Reading the interface of a minibinder against an archaeal nuclease

The target is a GIY-YIG nuclease family protein from Archaea, possibly a single domain of it: MGDYSIYYITRGPVRGSCEHRHRTIGYAYHCLRHDIESAEKEGTFSDRRIYAVANGRERELLEHEILELDSARRDSLNREILKQDKKRLTGSNKR

The starting binder is an 89-residue miniprotein: MSLKEIERRIAEIKRKTGVDIEPFINMGYLYFNAKLPKKLRKYKKEIKKFFEDIFKEIERELGRKLKYKIVEAKNKKGEMWIVGRIKLN

Computed backbone of the complex, before any changes:
Amino acid sequence: MGDYSIYYITRGPVRGSCEHRHRTIGYAYHCLRHDIESAEKEGTFSDRRIYAVANGRERELLEHEILELDSARRDSLNREILKQDKKRLTGSNKR
Amino acid sequence: MSLKEIERRIAEIKRKTGVDIEPFINMGYLYFNAKLPKKLRKYKKEIKKFFEDIFKEIERELGRKLKYKIVEAKNKKGEMWIVGRIKLN
């Protein structure tokens, strides 16, 4: 059990690799979102994707990892919606 | 427009120009990546037009404007790429 290793990275042919080894899909997603936002501020866009590195070998995400990514994406969107709603309820009083 | 039709067009432009285009979908976007070695840089405008034509056809089929962008970029190795992205939703 302790000798099976898996971590997640983000990389793309243009943006390159993040230099992080993420323990979870959720952390890798946060890293990817950061690069997406950074690239957009630079006037371009991120071509990074999340890959798994299992026992030192890079691979595409498996079905359950894709589902976990979808969950992390949904959680992030829900948090953003809640922030927009909170801002609207409090910030709109200042119009 | 289906992924099968996109792949057919990618094969066709590869026969014409030698340029490989990798399509993929990630987080609600359709991407195109095309590396341009020096000998194929003369096709730069044709590849950009290919990306734009596909994106415009997608907009036409959906009946609305979509956010898309096509850029020239160099990676860390100094290799020239053309990258396109369209938001599908």

The site consists largely of target loops, with neighbouring helices and strand residues. Target Phe45 meets binder Tyr31, Lys69, Val71, Val83 and Arg85, while target Arg49 meets binder Glu22, Phe24 and Asn26. Binder Asn75 and Trp81 lie against the target's Pro13 and Val14 loop, and binder Met27 rests on a helix.

All structures and binding outcomes here are computed, and none has been measured. Each mutant is built on and compared with the baseline, the best design so far. Edits always refer to the binder.

The F24I mutant is predicted to bind worse. Phe24, in the first strand, lies against target Arg49, and with isoleucine the binder cannot be placed reliably. A flat ring may suit arginine's guanidinium group better than a branched chain does.

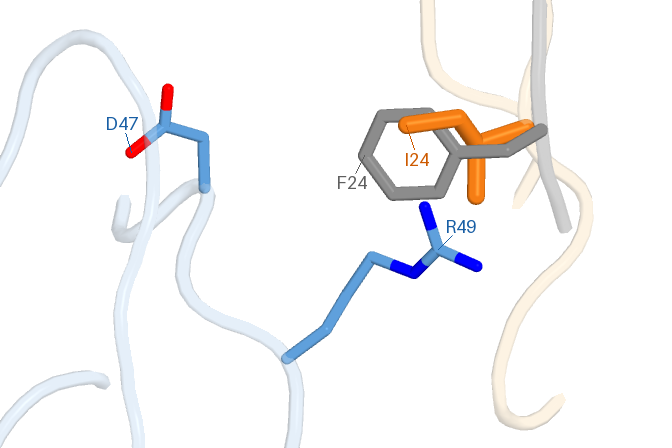
F24I laid onto the baseline pose near target Asp47 and Arg49, with the old side chain gray, the new one orange and target residues blue. Dashes in these pictures mark polar contacts in a single prediction; the discussion ignores those that don't recur across predictions.

Next come F24R, Y29Q and K69S, and the predicted verdict is a loss. The pose is uncertain, so the new contacts cannot be read. Arg24 could repel target Arg49, and Ser69 may fall short of target Phe45, which lysine touched. Binder Tyr29 had no consistent contact.

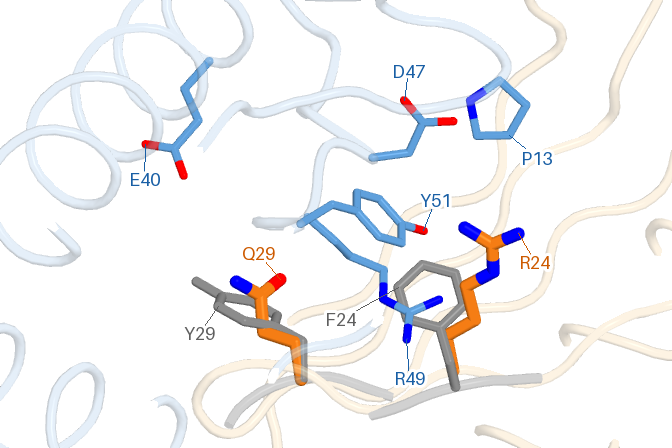
F24R and Y29Q laid onto the baseline pose, with target Pro13, Glu40, Asp47 and Arg49.

If R85Q is made, the binder is expected to bind about equally well. Glutamine, in the fourth strand, keeps arginine's contact with target Phe45 but gives up its salt bridge to target Glu40, so that bridge seems to add little. The baseline stays.

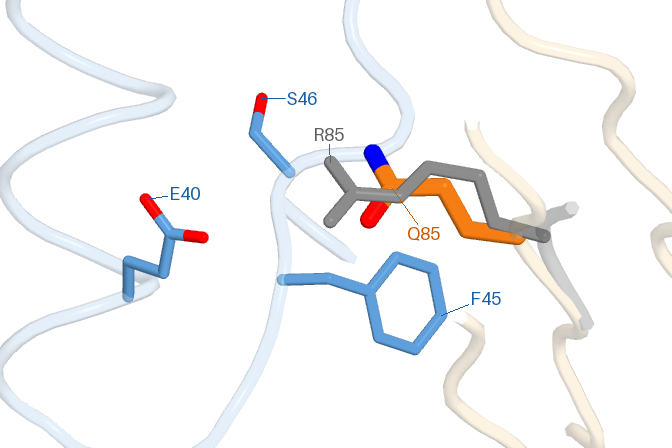
R85Q with target Glu40, Phe45 and Ser46.

With M27L and K69M introduced, predicted affinity rises, and this mutant becomes the baseline. Loop residue 27 keeps target Tyr29 and Leu32, trades Ile36 for Leu69, and gains a backbone hydrogen bond to target Arg73. In the third strand, Met69 replaces lysine's hydrogen bond to the target's Gly43 backbone with packing along Gly43, Thr44 and Phase-neighbouring Phe45. Both new side chains suit nonpolar surfaces, and either could be responsible.

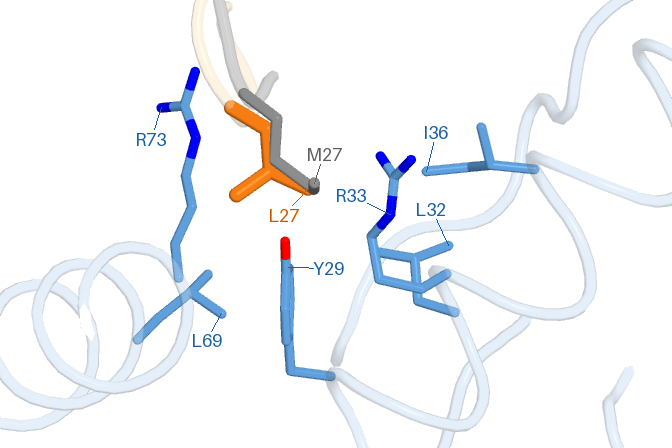
M27L with target Tyr29, Leu32, Ile36, Leu69 and Arg73.

Once E22R is made, binding is expected to decrease. Glu22, in the first strand, forms a salt bridge with target Arg49, whereas Arg22 finds no lasting partner. The reversal removes a like-charge approach to target Glu60, but the lost bridge apparently matters more.

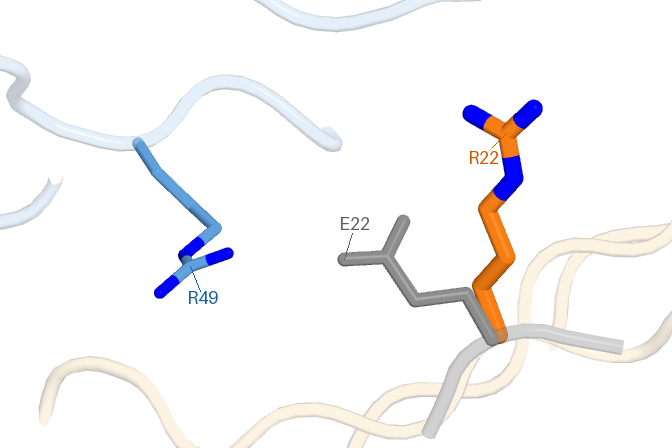
E22R with target Arg49.

Here N33K and M69F lower predicted binding sharply. Asn33, in the second strand, touched target Pro13, and Met69 followed the target's Gly43 to Phe45 stretch. A long charged chain or a rigid ring might fit poorly, but without a dependable pose the cause stays open.

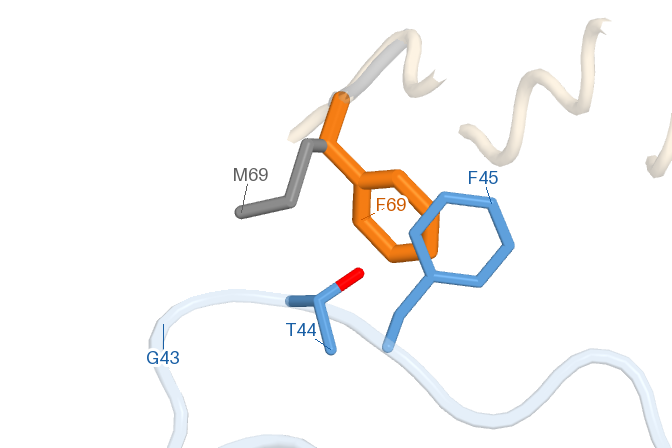
M69F laid onto the baseline pose, with target Gly43, Thr44 and Phe45.

The mutant with F24W and R85Y is predicted to bind far worse, and its pose is again uncertain. Larger rings replace side chains that lay against target Arg49 and Phe45 respectively, so crowding at either is plausible.

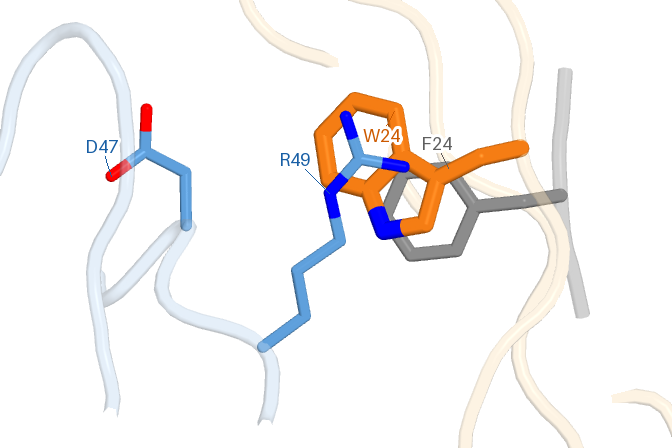
F24W with target Asp47 and Arg49.

For V83M, the predicted verdict is a large gain, and it joins the baseline. Valine, in the fourth strand, touches target Val14 and Phe45; the longer, flexible methionine keeps both and reaches Asp47. Binder Asn33 now hydrogen-bonds to Asp47 and binder Asn26 to the target's Arg48 backbone, although binder Asn75 loses its bond to the Pro13 backbone. Methionine probably fills spare room and settles the sheet against this loop.

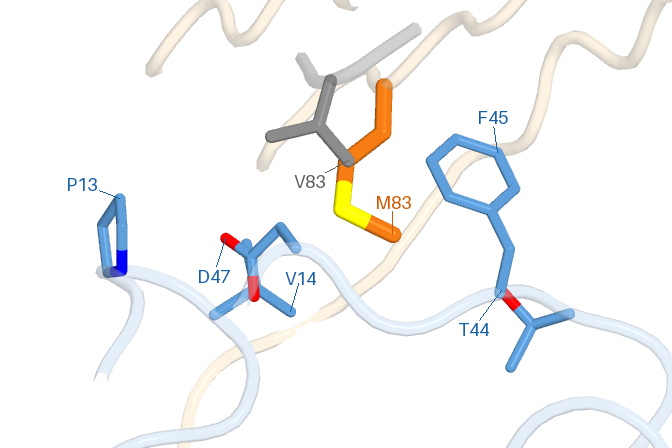
V83M with target Pro13, Val14, Phe45 and Asp47.

If F24W, Y31L and V71F are made, the binder is expected to bind far worse. All three keep their target partners, Arg49 for Trp24 and Phe45 for the others. Trp24 even adds Asp47 and Phe71 adds Thr44, while binder Asn26 slips off Arg49. The contacts hardly explain so large a drop: touching more need not mean fitting better.

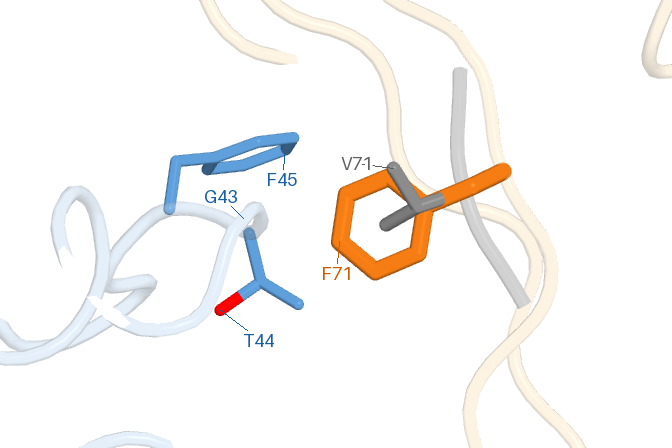
V71F with target Gly43, Thr44 and Phase45.

With L3F and Y31N introduced, predicted affinity falls. Position 3, in the first helix, makes no regular target contact either way. Tyr31, in the second strand, lies against target Phe45, a contact the small, polar asparagine loses. The hydrogen bonds from binder Asn26 and Asn33 also go. The missing ring is the likelier cause, though it is not isolated.

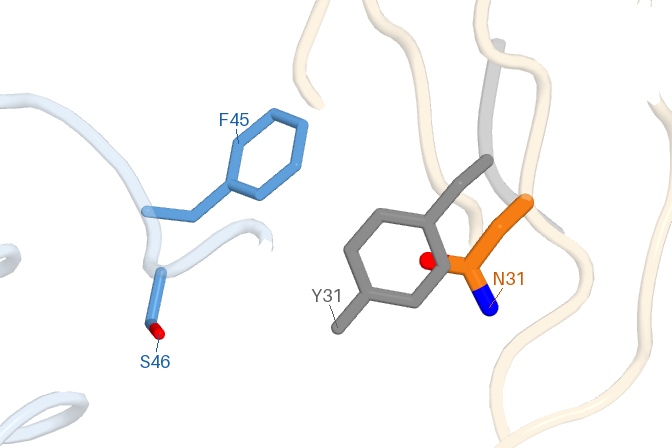
Y31N with target Phe45 and Ser46.

Once Y31L and N33Y are made, binding is expected to decrease greatly. Leu31 still touches target Phe45, but Tyr33 merely leans on target Asp47, where asparagine made a hydrogen bond. Binder Glu22 and Asn26 also let go of target Arg49, suggesting that the disturbance spreads across the sheet.

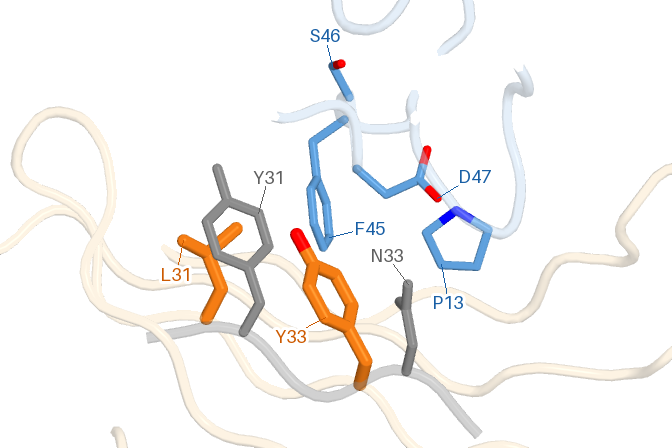
N33Y and Y31L with target Pro13, Phe45 and Asp47.

Here M69I and R85K lower predicted binding. Ile69 keeps target Phe45 but loses Thr44, and Lys85 keeps Phe45 but loses the bridge to Glu40. Since glutamine shed that bridge harmlessly earlier, suspicion falls on the shorter, branched isoleucine.

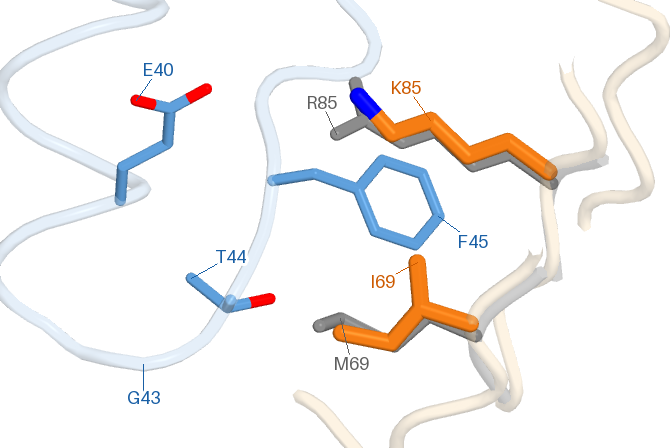
M69I and R85K with target Glu40, Thr44 and Phe45.

The mutant with F24L, A73V and M83L is predicted to bind far worse. Both leucines keep their predecessors' partners, and Val73, in the third strand, presses on target Val14, which alanine only grazed. Yet hydrogen bonds to target Asp47, Arg48 and Arg73 disappear, perhaps because the new shapes shift the binder.

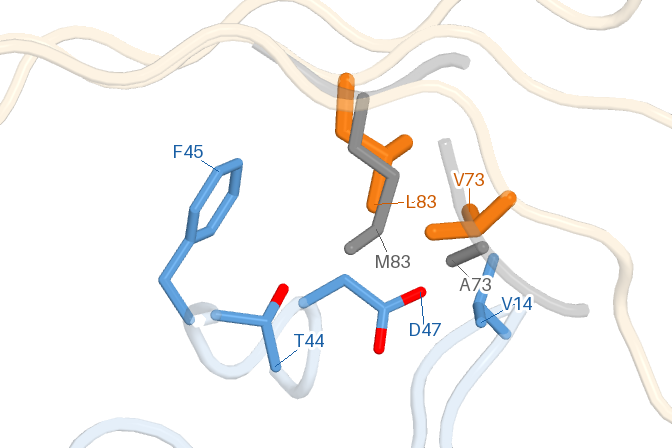
M83L and A73V with target Val14, Phe45 and Asp47.

For N26F, K35H and W81Y, the predicted verdict is a gain, and all three enter the baseline. Phe26, in the first strand, gives up asparagine's hydrogen bond to the target's Arg48 backbone but spans target Leu32, Arg49 and Leu69, a good setting for a nonpolar ring. Tyr81 covers target Pro13 and Val14 as tryptophan did, and position 35 remains without a stable contact. Binder Leu27 loses its bond to target Arg73. The contacts point to Phe26, without proving it.

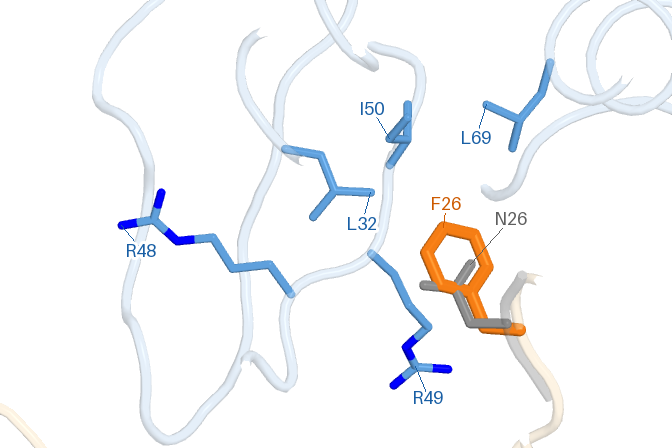
N26F with target Leu32, Arg48, Arg49 and Leu69.

If F26I is made, the binder is expected to bind far worse. Isoleucine keeps target Arg49 but loses Leu32 and Leu69. This single edit suggests that being nonpolar is not enough here, and that the ring's reach matters.

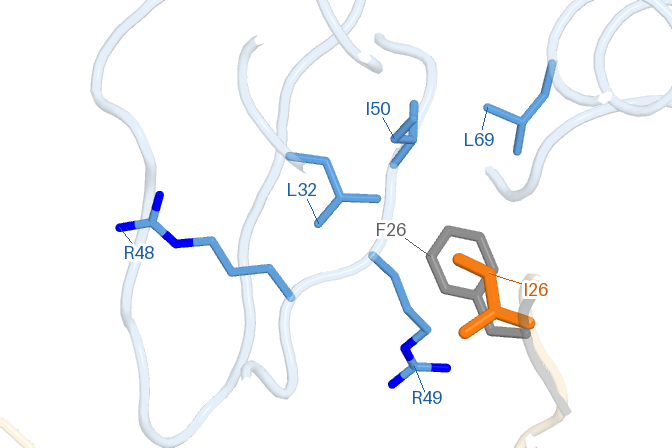
F26I with target Leu32, Arg49 and Leu69.

With M83V introduced, predicted affinity falls. The restored valine touches only target Phe45, losing Val14 and Asp47, and binder Val71 also leaves Phe45. Renewed contact between binder Leu27 and target Arg73 does not compensate, which supports the idea that position 83 needs length.

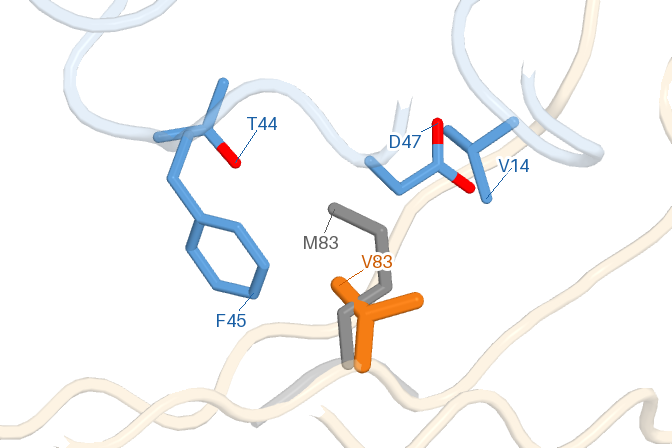
M83V with target Val14, Phe45 and Asp47.

Once Y31F is made, binding is expected to stay about level, and the baseline keeps tyrosine. Either ring sits against target Phe45, so the hydroxyl appears dispensable. Binder Leu27 regains target Arg73 without clear benefit.

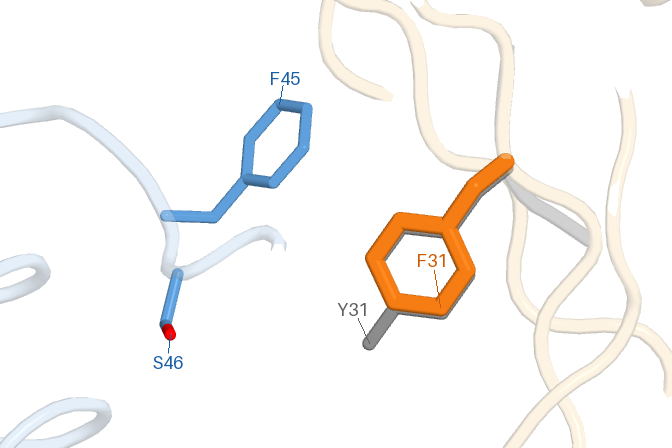
Y31F with target Phe45 and Ser46.

Here L27V, M83L and G84M lower predicted binding sharply. Val27 keeps target Leu69 and adds Arg73, while position 84 only brushes target Phe45 before and after. Leu83 loses target Asp47, and binder Asn33 loses its hydrogen bond there. Weaker support of that loop may contribute, as may the bulk replacing glycine.

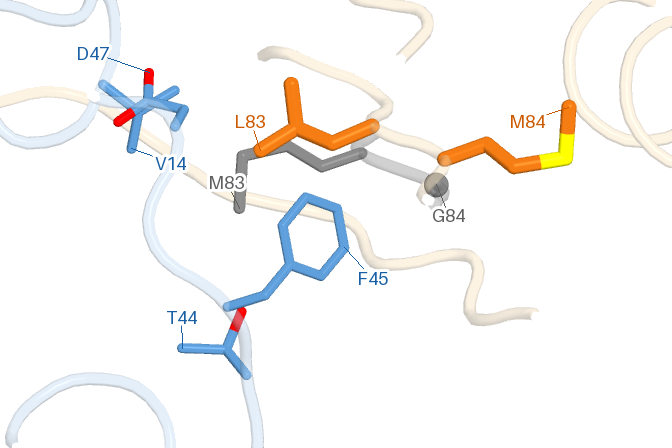
M83L and G84M with target Val14, Phe45 and Asp47.

The best design carries N26F, M27L, K35H, K69M, W81Y and V83M. It has a confidently modelled interface and is predicted to bind far better than the start: MSLKEIERRIAEIKRKTGVDIEPFIFLGYLYFNAHLPKKLRKYKKEIKKFFEDIFKEIERELGRKLKYMIVEAKNKKGEMYIMGRIKLN

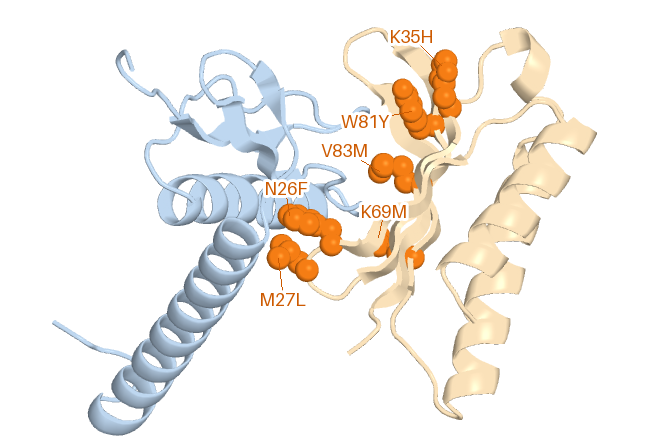
The final complex, target pale blue and binder pale orange, with side chains that differ from the start as orange spheres.

The predictions favor a mostly nonpolar sheet face around target Phe45: tyrosine or phenylalanine at binder position 31, valine at 71, and methionines at 69 and especially 83, which also reaches target Val14 and Asp47. Position 85 tolerates glutamine. Around target Arg49 they favor a negative charge at binder position 22 and phenylalanines at 24 and 26, the latter extending to target Leu32 and Leu69. At the edges, binder Leu27 meets target Leu69, binder Tyr81 covers target Pro13 and Val14, and binder Asn33 hydrogen-bonds to target Asp47.

They disfavor reversing the charge at 22, putting isoleucine at 24 or 26, and shortening 83 to valine. Tryptophan at 24, non-aromatic residues at 31, large residues at 33 and leucine at 83 also fare poorly, but only alongside other edits, so those warnings are less certain.